# A minibinder against a DUF2283 domain-containing protein

A tyrosine at the end of a β-strand offered two kinds of contact: an aromatic ring for side chains to lean on, and a backbone available for hydrogen bonding. It belonged to the target, a DUF2283 domain-containing protein from an uncultured Methanobrevibacter species, and lay beside a surface rich in acidic residues. The starting binder was a 93-residue miniprotein.

Target sequence: MNQNKHFNLEFSYDTDVDSIFINIVDEYVYKESIELEEGIILDFDTNGIPVALEILDISSLFGIDKISFENIQDIQMKIKINSCINLELIMVLLVKDRKVKQELDKFIKNDINLPEMVCCSSI

Starting binder sequence: MSIVERAKEELRRERPNVVSIYYAGNRRGINEDGNEIYIVTFYADREPEDDDDELELVRYRMVMTRRDDGWDAEIYGRPVSDREDERFRRRFQ

Structure prediction before any mutation:
Amino acid sequence: MNQNKHFNLEFSYDTDVDSIFINIVDEYVYKESIELEEGIILDFDTNGIPVALEILDISSLFGIDKISFENIQDIQMKIKINSCINLELIMVLLVKDRKVKQELDKFIKNDINLPEMVCCSSI
Amino acid sequence: MSIVERAKEELRRERPNVVSIYYAGNRRGINEDGNEIYIVTFYADREPEDDDDELELVRYRMVMTRRDDGWDAEIYGRPVSDREDERFRRRFQ
Repeated sequence: MNQNKHFNLEFSYDTDVDSIFINIVDEYVYKESIELEEGIILDFDTNGIPVALEILDISSLFGIDKISFENIQDIQMKIKINSCINLELIMVLLVKDRKVKQELDKFIKNDINLPEMVCCSSI
Repeated sequence: MSIVERAKEELRRERPNVVSIYYAGNRRGINEDGNEIYIVTFYADREPEDDDDELELVRYRMVMTRRDDGWDAEIYGRPVSDREDERFRRRFQ
């Protein structure tokens, strides 16, 4: 059955290792992870809800300086689950007093048979 | 001792052909039994089994589960692609 869900997000950027961890603020029971692409990991709870996103080497992924990720203004994450698991991520960074938008779109086949869902989350 | 240091010790013990271990990420959760877990990501150089001269870079995912008197570890690893290897070497060197 298709479901539409909304969550508030929190995040942590680790400047030493250049990784970001984005998770829903609600408490959740971790079940499993998938890797959408190398270094882009999505976590699911026991009900198939996408509860967290980890991105390794995020400055390299976007081709911008690490310092830009110290001033994240907004994060919007849309995950659509059907025959594929689709991630649409929008981040707004403050760079030299200008807002800069970064977008990430990735997908992978739904080989783990997660229930169909649309999850729209933001900070 | 930090959970990252515990996970590193466990990786060395269970995969003795690993020669260098690089911390790459850590995330916390709670599993279905209500136990605290940490998922710790390492890159590691691994000696090849054959007489190939080159070290193989592997990304390990360590799922550390809190128990009454310690931690259980589940270890998942795969060799990285050439693209990921190049990205890693730029960052950690």

All structures were modelled, and whether binding rose or fell was a computational prediction that no experiment checked.

In the starting model, the tyrosine, target Y30, made a backbone hydrogen bond with binder I30 and lay against binder I37 and I39. Binder arginines met target D43, E54, E35 and D57. Each trial mutated the reference, meaning the best design up to that point, and was compared with it.

## Trial 1: G to Q at position 29

Changing G to Q at position 29 improved predicted binding. The glycine, in the binder's first strand, had made no lasting contact. Glutamine hydrogen-bonded to target Y28 and D43 and rested against target Y28 and Y30, so its length and polar tip appeared to suit a site both aromatic and acidic. Farther away, binder R87 exchanged a salt bridge with target D57 for a hydrogen bond to the backbone of target E38. The variant became the reference.

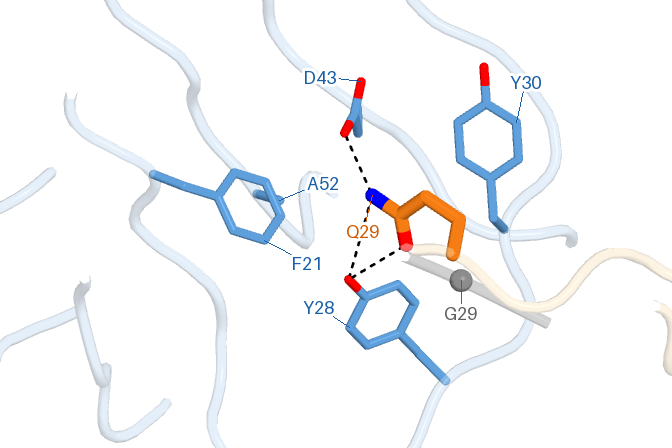
G to Q at binder position 29, with the old side chain in gray, the new one in orange, and target F21, Y28, Y30, D43 and A52 in blue. These views use one predicted model apiece and draw its polar contacts as dashes; the description keeps to bonds found in a majority of the models.

## Trial 2: R to E at position 78

Predicted binding was greatly reduced by R to E at position 78. From the fourth strand, the arginine had formed salt bridges with target E35 and E38. The variant could not be placed reliably on the target, probably because an attraction to these carboxylates had become a repulsion. R78 stayed.

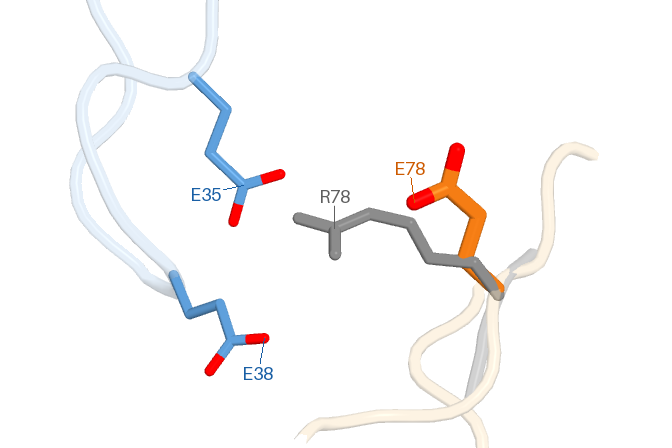
R to E at binder position 78, overlaid on the earlier design's pose, with target E35 and E38.

## Trial 3: V to Y at position 80

V to Y at position 80 sharply reduced predicted binding. This loop valine had only grazed target E38, yet tyrosine left the complex without a dependable model. The ring may have crowded the interface or disturbed the loop, although so faint a contact could not establish the cause. Valine was retained.

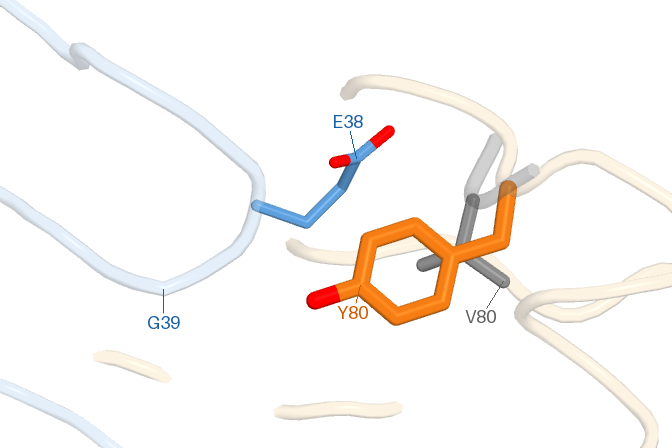
V to Y at binder position 80, with target E38 and G39.

## Trial 4: Q to M at position 29 and E to P at position 84

Together, Q to M at position 29 and E to P at position 84 greatly reduced predicted binding. Q29 had hydrogen-bonded to target Y28 and D43, while E84, in the second helix, had lain against the like-charged target E38. No trustworthy binding arrangement emerged for the variant. Methionine lacks glutamine's amide and proline can break a helix, so either could have been responsible. Neither was kept.

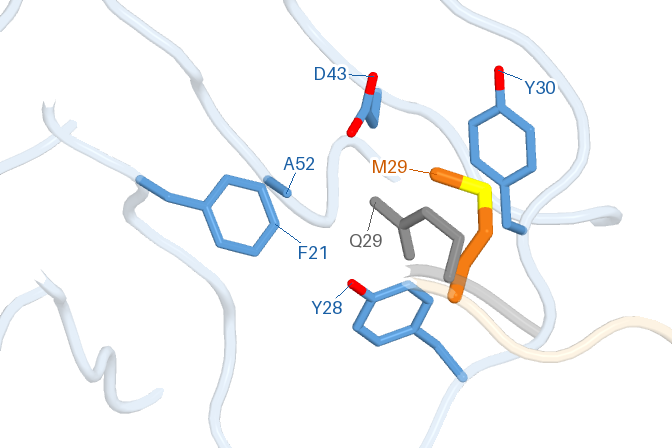
Q to M at binder position 29, superimposed on the earlier design's pose, with target F21, Y28, Y30, D43 and A52.

## Trial 5: S to Y at position 81

With S to Y at position 81, predicted binding was reduced. The loop serine had hydrogen-bonded to target E38, whereas tyrosine made no persistent contact, and binder R87 also lost its bond to that glutamate's backbone. Both side chains carry a hydroxyl, but tyrosine presumably held it too far out. The reference stood.

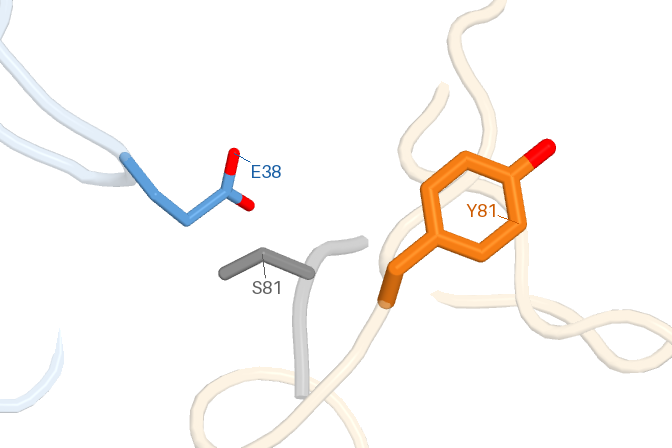
S to Y at binder position 81, with target E38.

## Trial 6: R to N at position 91

The mutation of R to N at position 91 left predicted binding much reduced. In the second helix, the arginine had formed a salt bridge with target D57. Asparagine still hydrogen-bonded to D57, which suggested that a short, neutral donor could not replace arginine's charge and reach. The mutation was dropped.

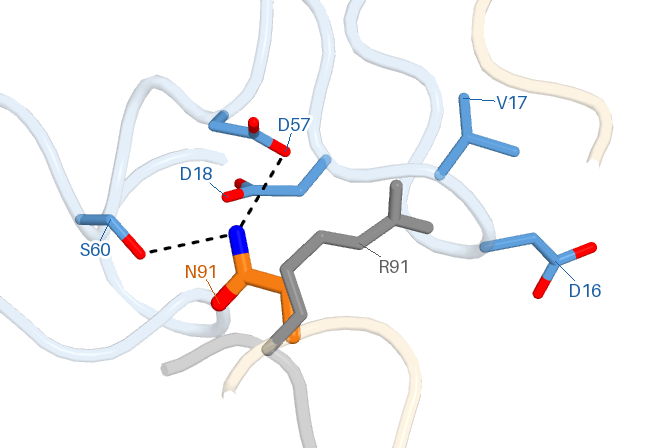
R to N at binder position 91, with target D16, V17, D18, D57 and S60.

## Trial 7: I to F at position 30

Predicted binding was severely reduced after I to F at position 30. This first-strand isoleucine had bonded backbone to backbone with target Y30, and the variant's position on the target became uncertain. Phenylalanine has the same backbone groups, so the contact alone did not explain the loss. The ring may have unsettled the binder's own strand. I30 remained.

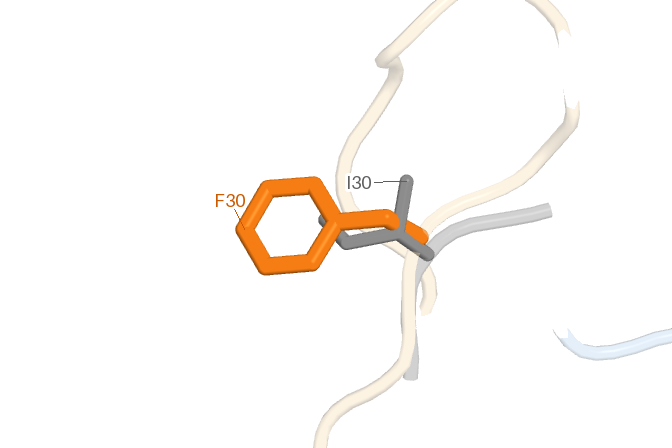
I to F at binder position 30, with no target residue near enough to draw.

## Trial 8: Y to R at position 76

Y to R at position 76 improved predicted binding. Neither side chain at this fourth-strand position was in regular contact with the target, although binder R61 gained a hydrogen bond to target Y30. Added positive charge may have suited the acidic surface, but direct contacts at position 76 offered no explanation. This variant became the reference.

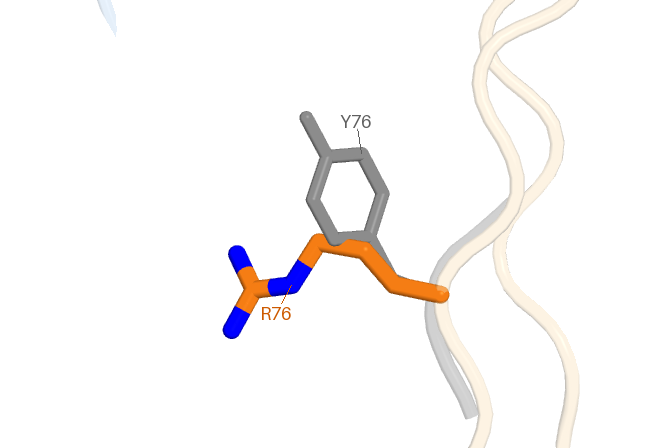
Y to R at binder position 76, with no target residue within drawing range.

## Trial 9: R to V at position 15

Predicted binding was essentially unchanged by R to V at position 15. This loop position had no sustained contact with the target before or after. Positive charge evidently did not matter equally everywhere on the binder. The mutation was not carried forward.

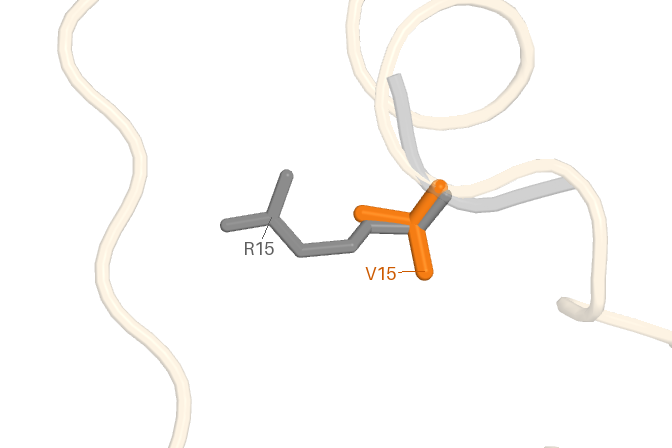
R to V at binder position 15, with no target residue close enough to show.

## Trial 10: Y to S at position 23 and L to R at position 57

Combining Y to S at position 23 with L to R at position 57 greatly improved predicted binding. In the first strand, Y23 had leaned on target V17, which serine only brushed. Position 57, in the third strand, made no consistent contact as leucine or arginine.

The gains appeared elsewhere. Binder N26 made a backbone hydrogen bond with target E54, and binder Y43 settled against target D57 and hydrogen-bonded to it. Removing the ring may have allowed a closer fit, or the added charge may have helped, but the contributions could not be separated. Both mutations entered the reference.

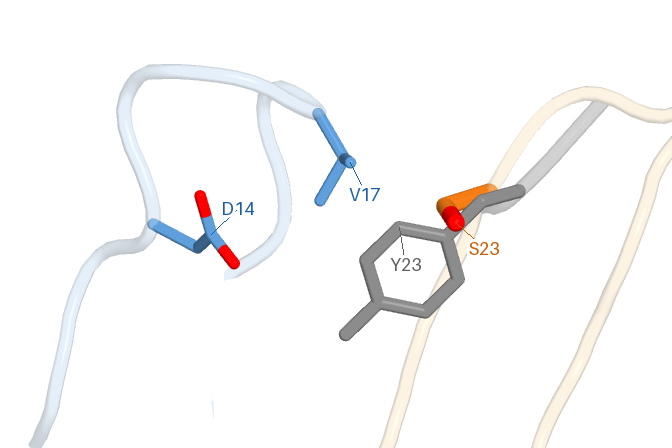
Y to S at binder position 23, with target D14 and V17.

## Trial 11: Q to L at position 29 and E to D at position 32

Q to L at position 29, paired with E to D at position 32, strongly reduced predicted binding. Leucine still lay against target Y28 and Y30 but could not hydrogen-bond to target Y28 or D43. In the following loop, the shorter aspartate kept contact with target T46 and lost target K31.

Binder N26 lost its bond to target E54, and binder R27 loosened from target S33 and D43. New contacts, from binder A24 to target S19 and binder R87 to target L61, apparently did not compensate. Either mutation could have contributed, and both were discarded.

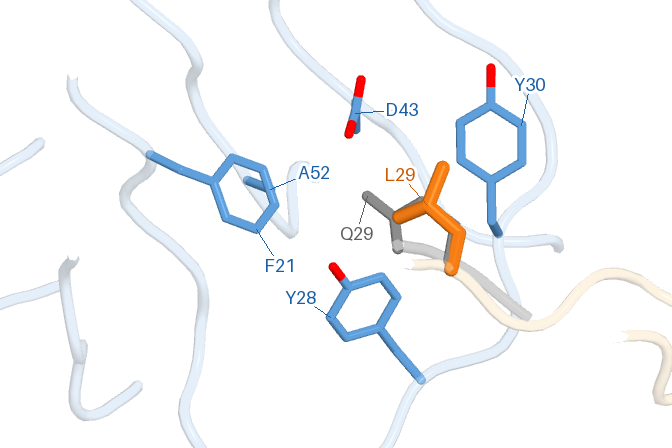
Q to L at binder position 29, with target F21, Y28, Y30, D43 and A52.

## Trial 12: R to L at position 27

R to L at position 27 produced a large reduction in predicted binding. This first-strand arginine had lain against target F21, hydrogen-bonded to target S33 and formed salt bridges with target D43 and E54. With leucine, the model found no convincing placement. Leucine could imitate arginine's hydrocarbon stem but not its charged tip, which the paired carboxylates probably required. R27 was retained.

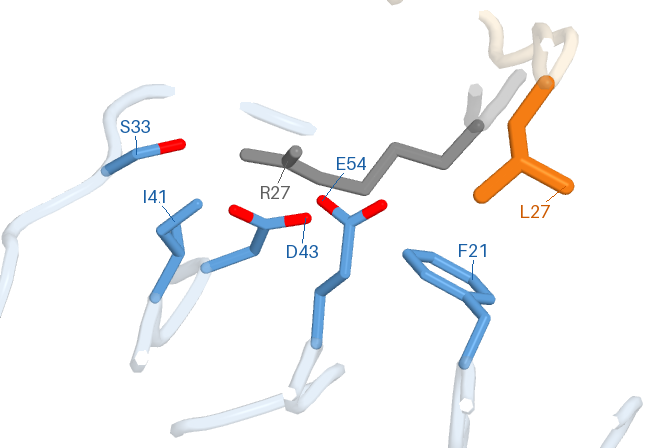
R to L at binder position 27, with target F21, S33, I41, D43 and E54.

## Trial 13: Q to L at position 29 and R to K at position 78

When Q to L at position 29 accompanied R to K at position 78, predicted binding was greatly reduced. Leucine again preserved the aromatic contacts without the hydrogen bonds. Lysine, although positive, did not maintain arginine's salt bridge with target E35, perhaps because it is shorter.

As in trial 11, binder A24 and R87 gained contacts while N26 and R27 lost some, and here binder T41 also left target L56. The recurrence cast suspicion on the leucine, although it had not been tested alone. Neither mutation was adopted.

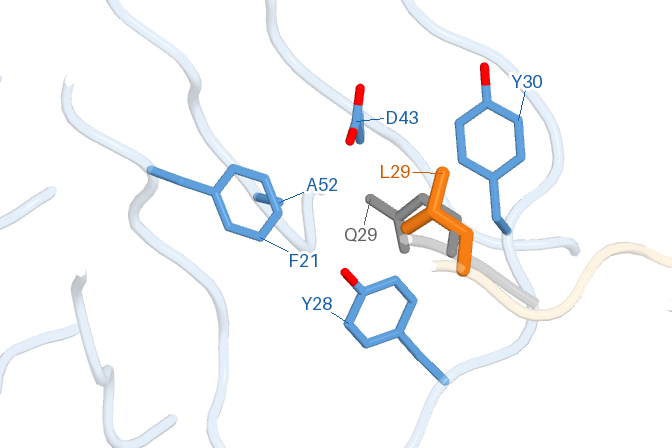
Q to L at binder position 29, shown with target F21, Y28, Y30, D43 and A52.

## Trial 14: R to L at position 61

R to L at position 61 left predicted binding about the same. This third-strand arginine had a salt bridge with target E35 in the reference. Leucine made no lasting contact, and binder Y43 no longer rested on target D57. The bridge may have been dispensable because binder R59 and R78 also served E35. The reference was kept.

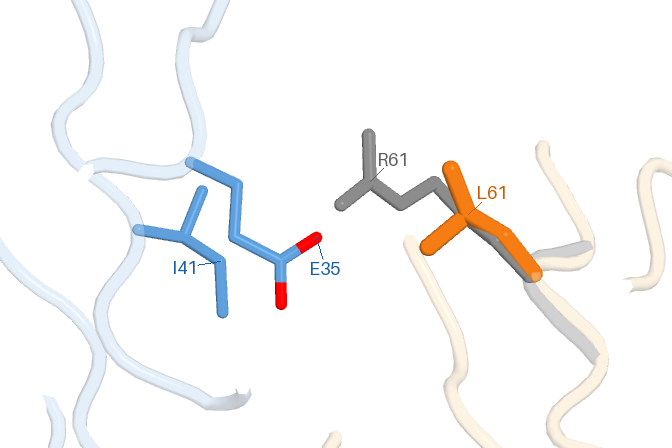
R to L at binder position 61, with target E35 and I41.

## Trial 15: E to W at position 32

Predicted binding was heavily reduced by E to W at position 32. The loop glutamate had fitted against target K31 and T46, whereas tryptophan merely skimmed target V29. Binder R27 loosened from target S33 and D43, and binder I37 left target Y30. The bulky ring seemed to unseat neighbouring contacts while supplying little of its own. E32 stayed.

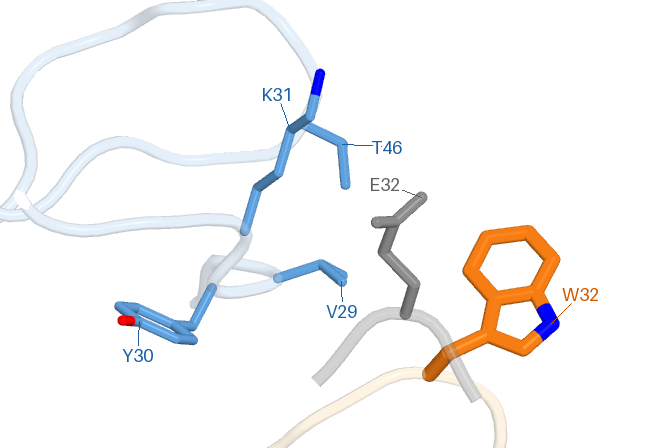
E to W at binder position 32, with target V29, Y30, K31 and T46.

## Trial 16: R to Q at position 83 and R to M at position 91

R to Q at position 83 and R to M at position 91 jointly left predicted binding far reduced. Both lay in the second helix. R83 had formed salt bridges with target E37 and E38, and glutamine held neither. R91 had paired with target D57 and bonded to the backbone of target V17, while methionine made only glancing contact with D57. Binder Y43 and R87 also lost contacts.

Neutralising this helix face probably weakened its attraction to the acids. The result agreed with trial 6 but did not isolate the role of R83. Both arginines remained.

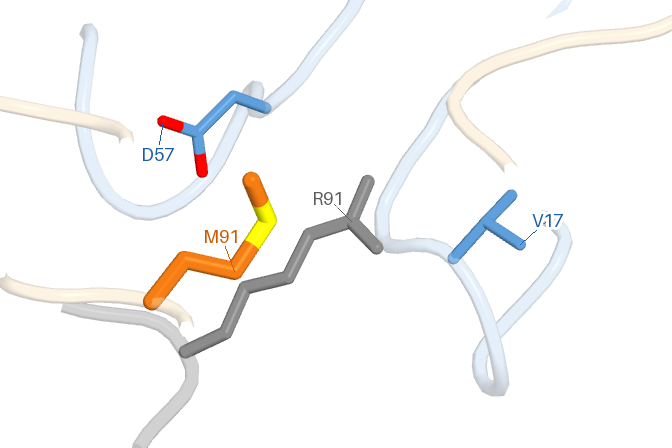
R to M at binder position 91, with target V17 and D57.

## Trial 17: R to F at position 78

Changing R to F at position 78 reduced predicted binding. The salt bridge with target E35 gave way to a faint touch. Binder Y43 lost target D57, and binder S81 lost its hydrogen bond to target E38, although binder R87 gained contact with target L61. The penalty was milder than with glutamate in trial 2, plausibly because a neutral ring removed the attraction without adding repulsion. The mutation was not kept.

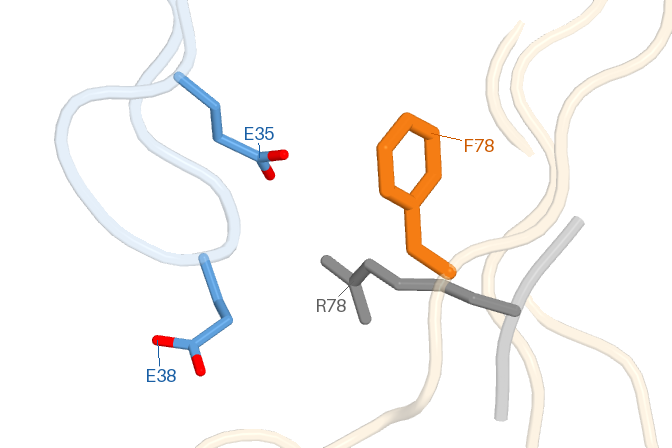
R to F at binder position 78, with target E35 and E38.

## The resulting design

The best design was the reference established in trial 10. It carried Y to S at position 23, G to Q at position 29, L to R at position 57 and Y to R at position 76. Its interface was modelled with confidence, and its predicted binding was greatly improved over the start.

Final binder sequence: MSIVERAKEELRRERPNVVSIYSAGNRRQINEDGNEIYIVTFYADREPEDDDDELERVRYRMVMTRRDDGWDAEIRGRPVSDREDERFRRRFQ

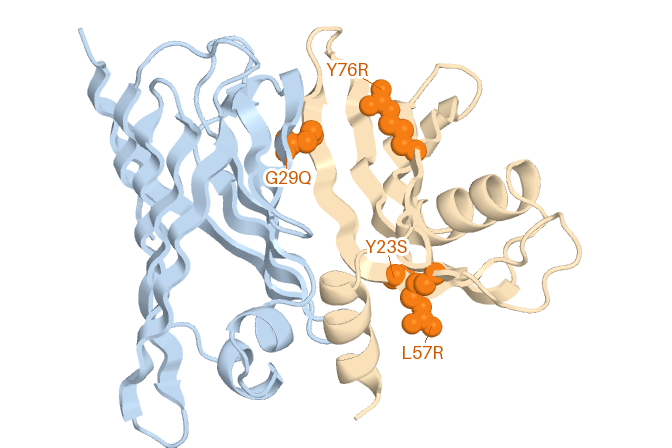
The whole final complex, with the target in pale blue, the binder in pale orange and the side chains that differ from the start as orange spheres.

## What the target asked of a binder

The predictions favored arginines placed against the target's acids: binder R27 at D43 and E54, R78 at E35, and R91 at D57. Binder R83 and R87 extended this pattern to target E37 and E38, although neither was tested alone. Placement seemed to matter, since binder R15 and R61 could each be replaced with little predicted effect.

Around target Y28 and Y30, the models favored a long, hydrogen-bonding glutamine at binder position 29, isoleucine at 30 and glutamate at 32, with binder I37 and I39 against the Y30 ring. A small hydroxyl side chain at binder position 81 suited target E38. Arginine at binder position 76, and serine at 23 together with arginine at 57, were also favored, apparently for indirect reasons.

The predictions argued against neutralising or reversing the key arginines, against large aromatic side chains at binder positions 30, 32, 80 and 81 and, more tentatively, against a purely hydrophobic side chain at position 29.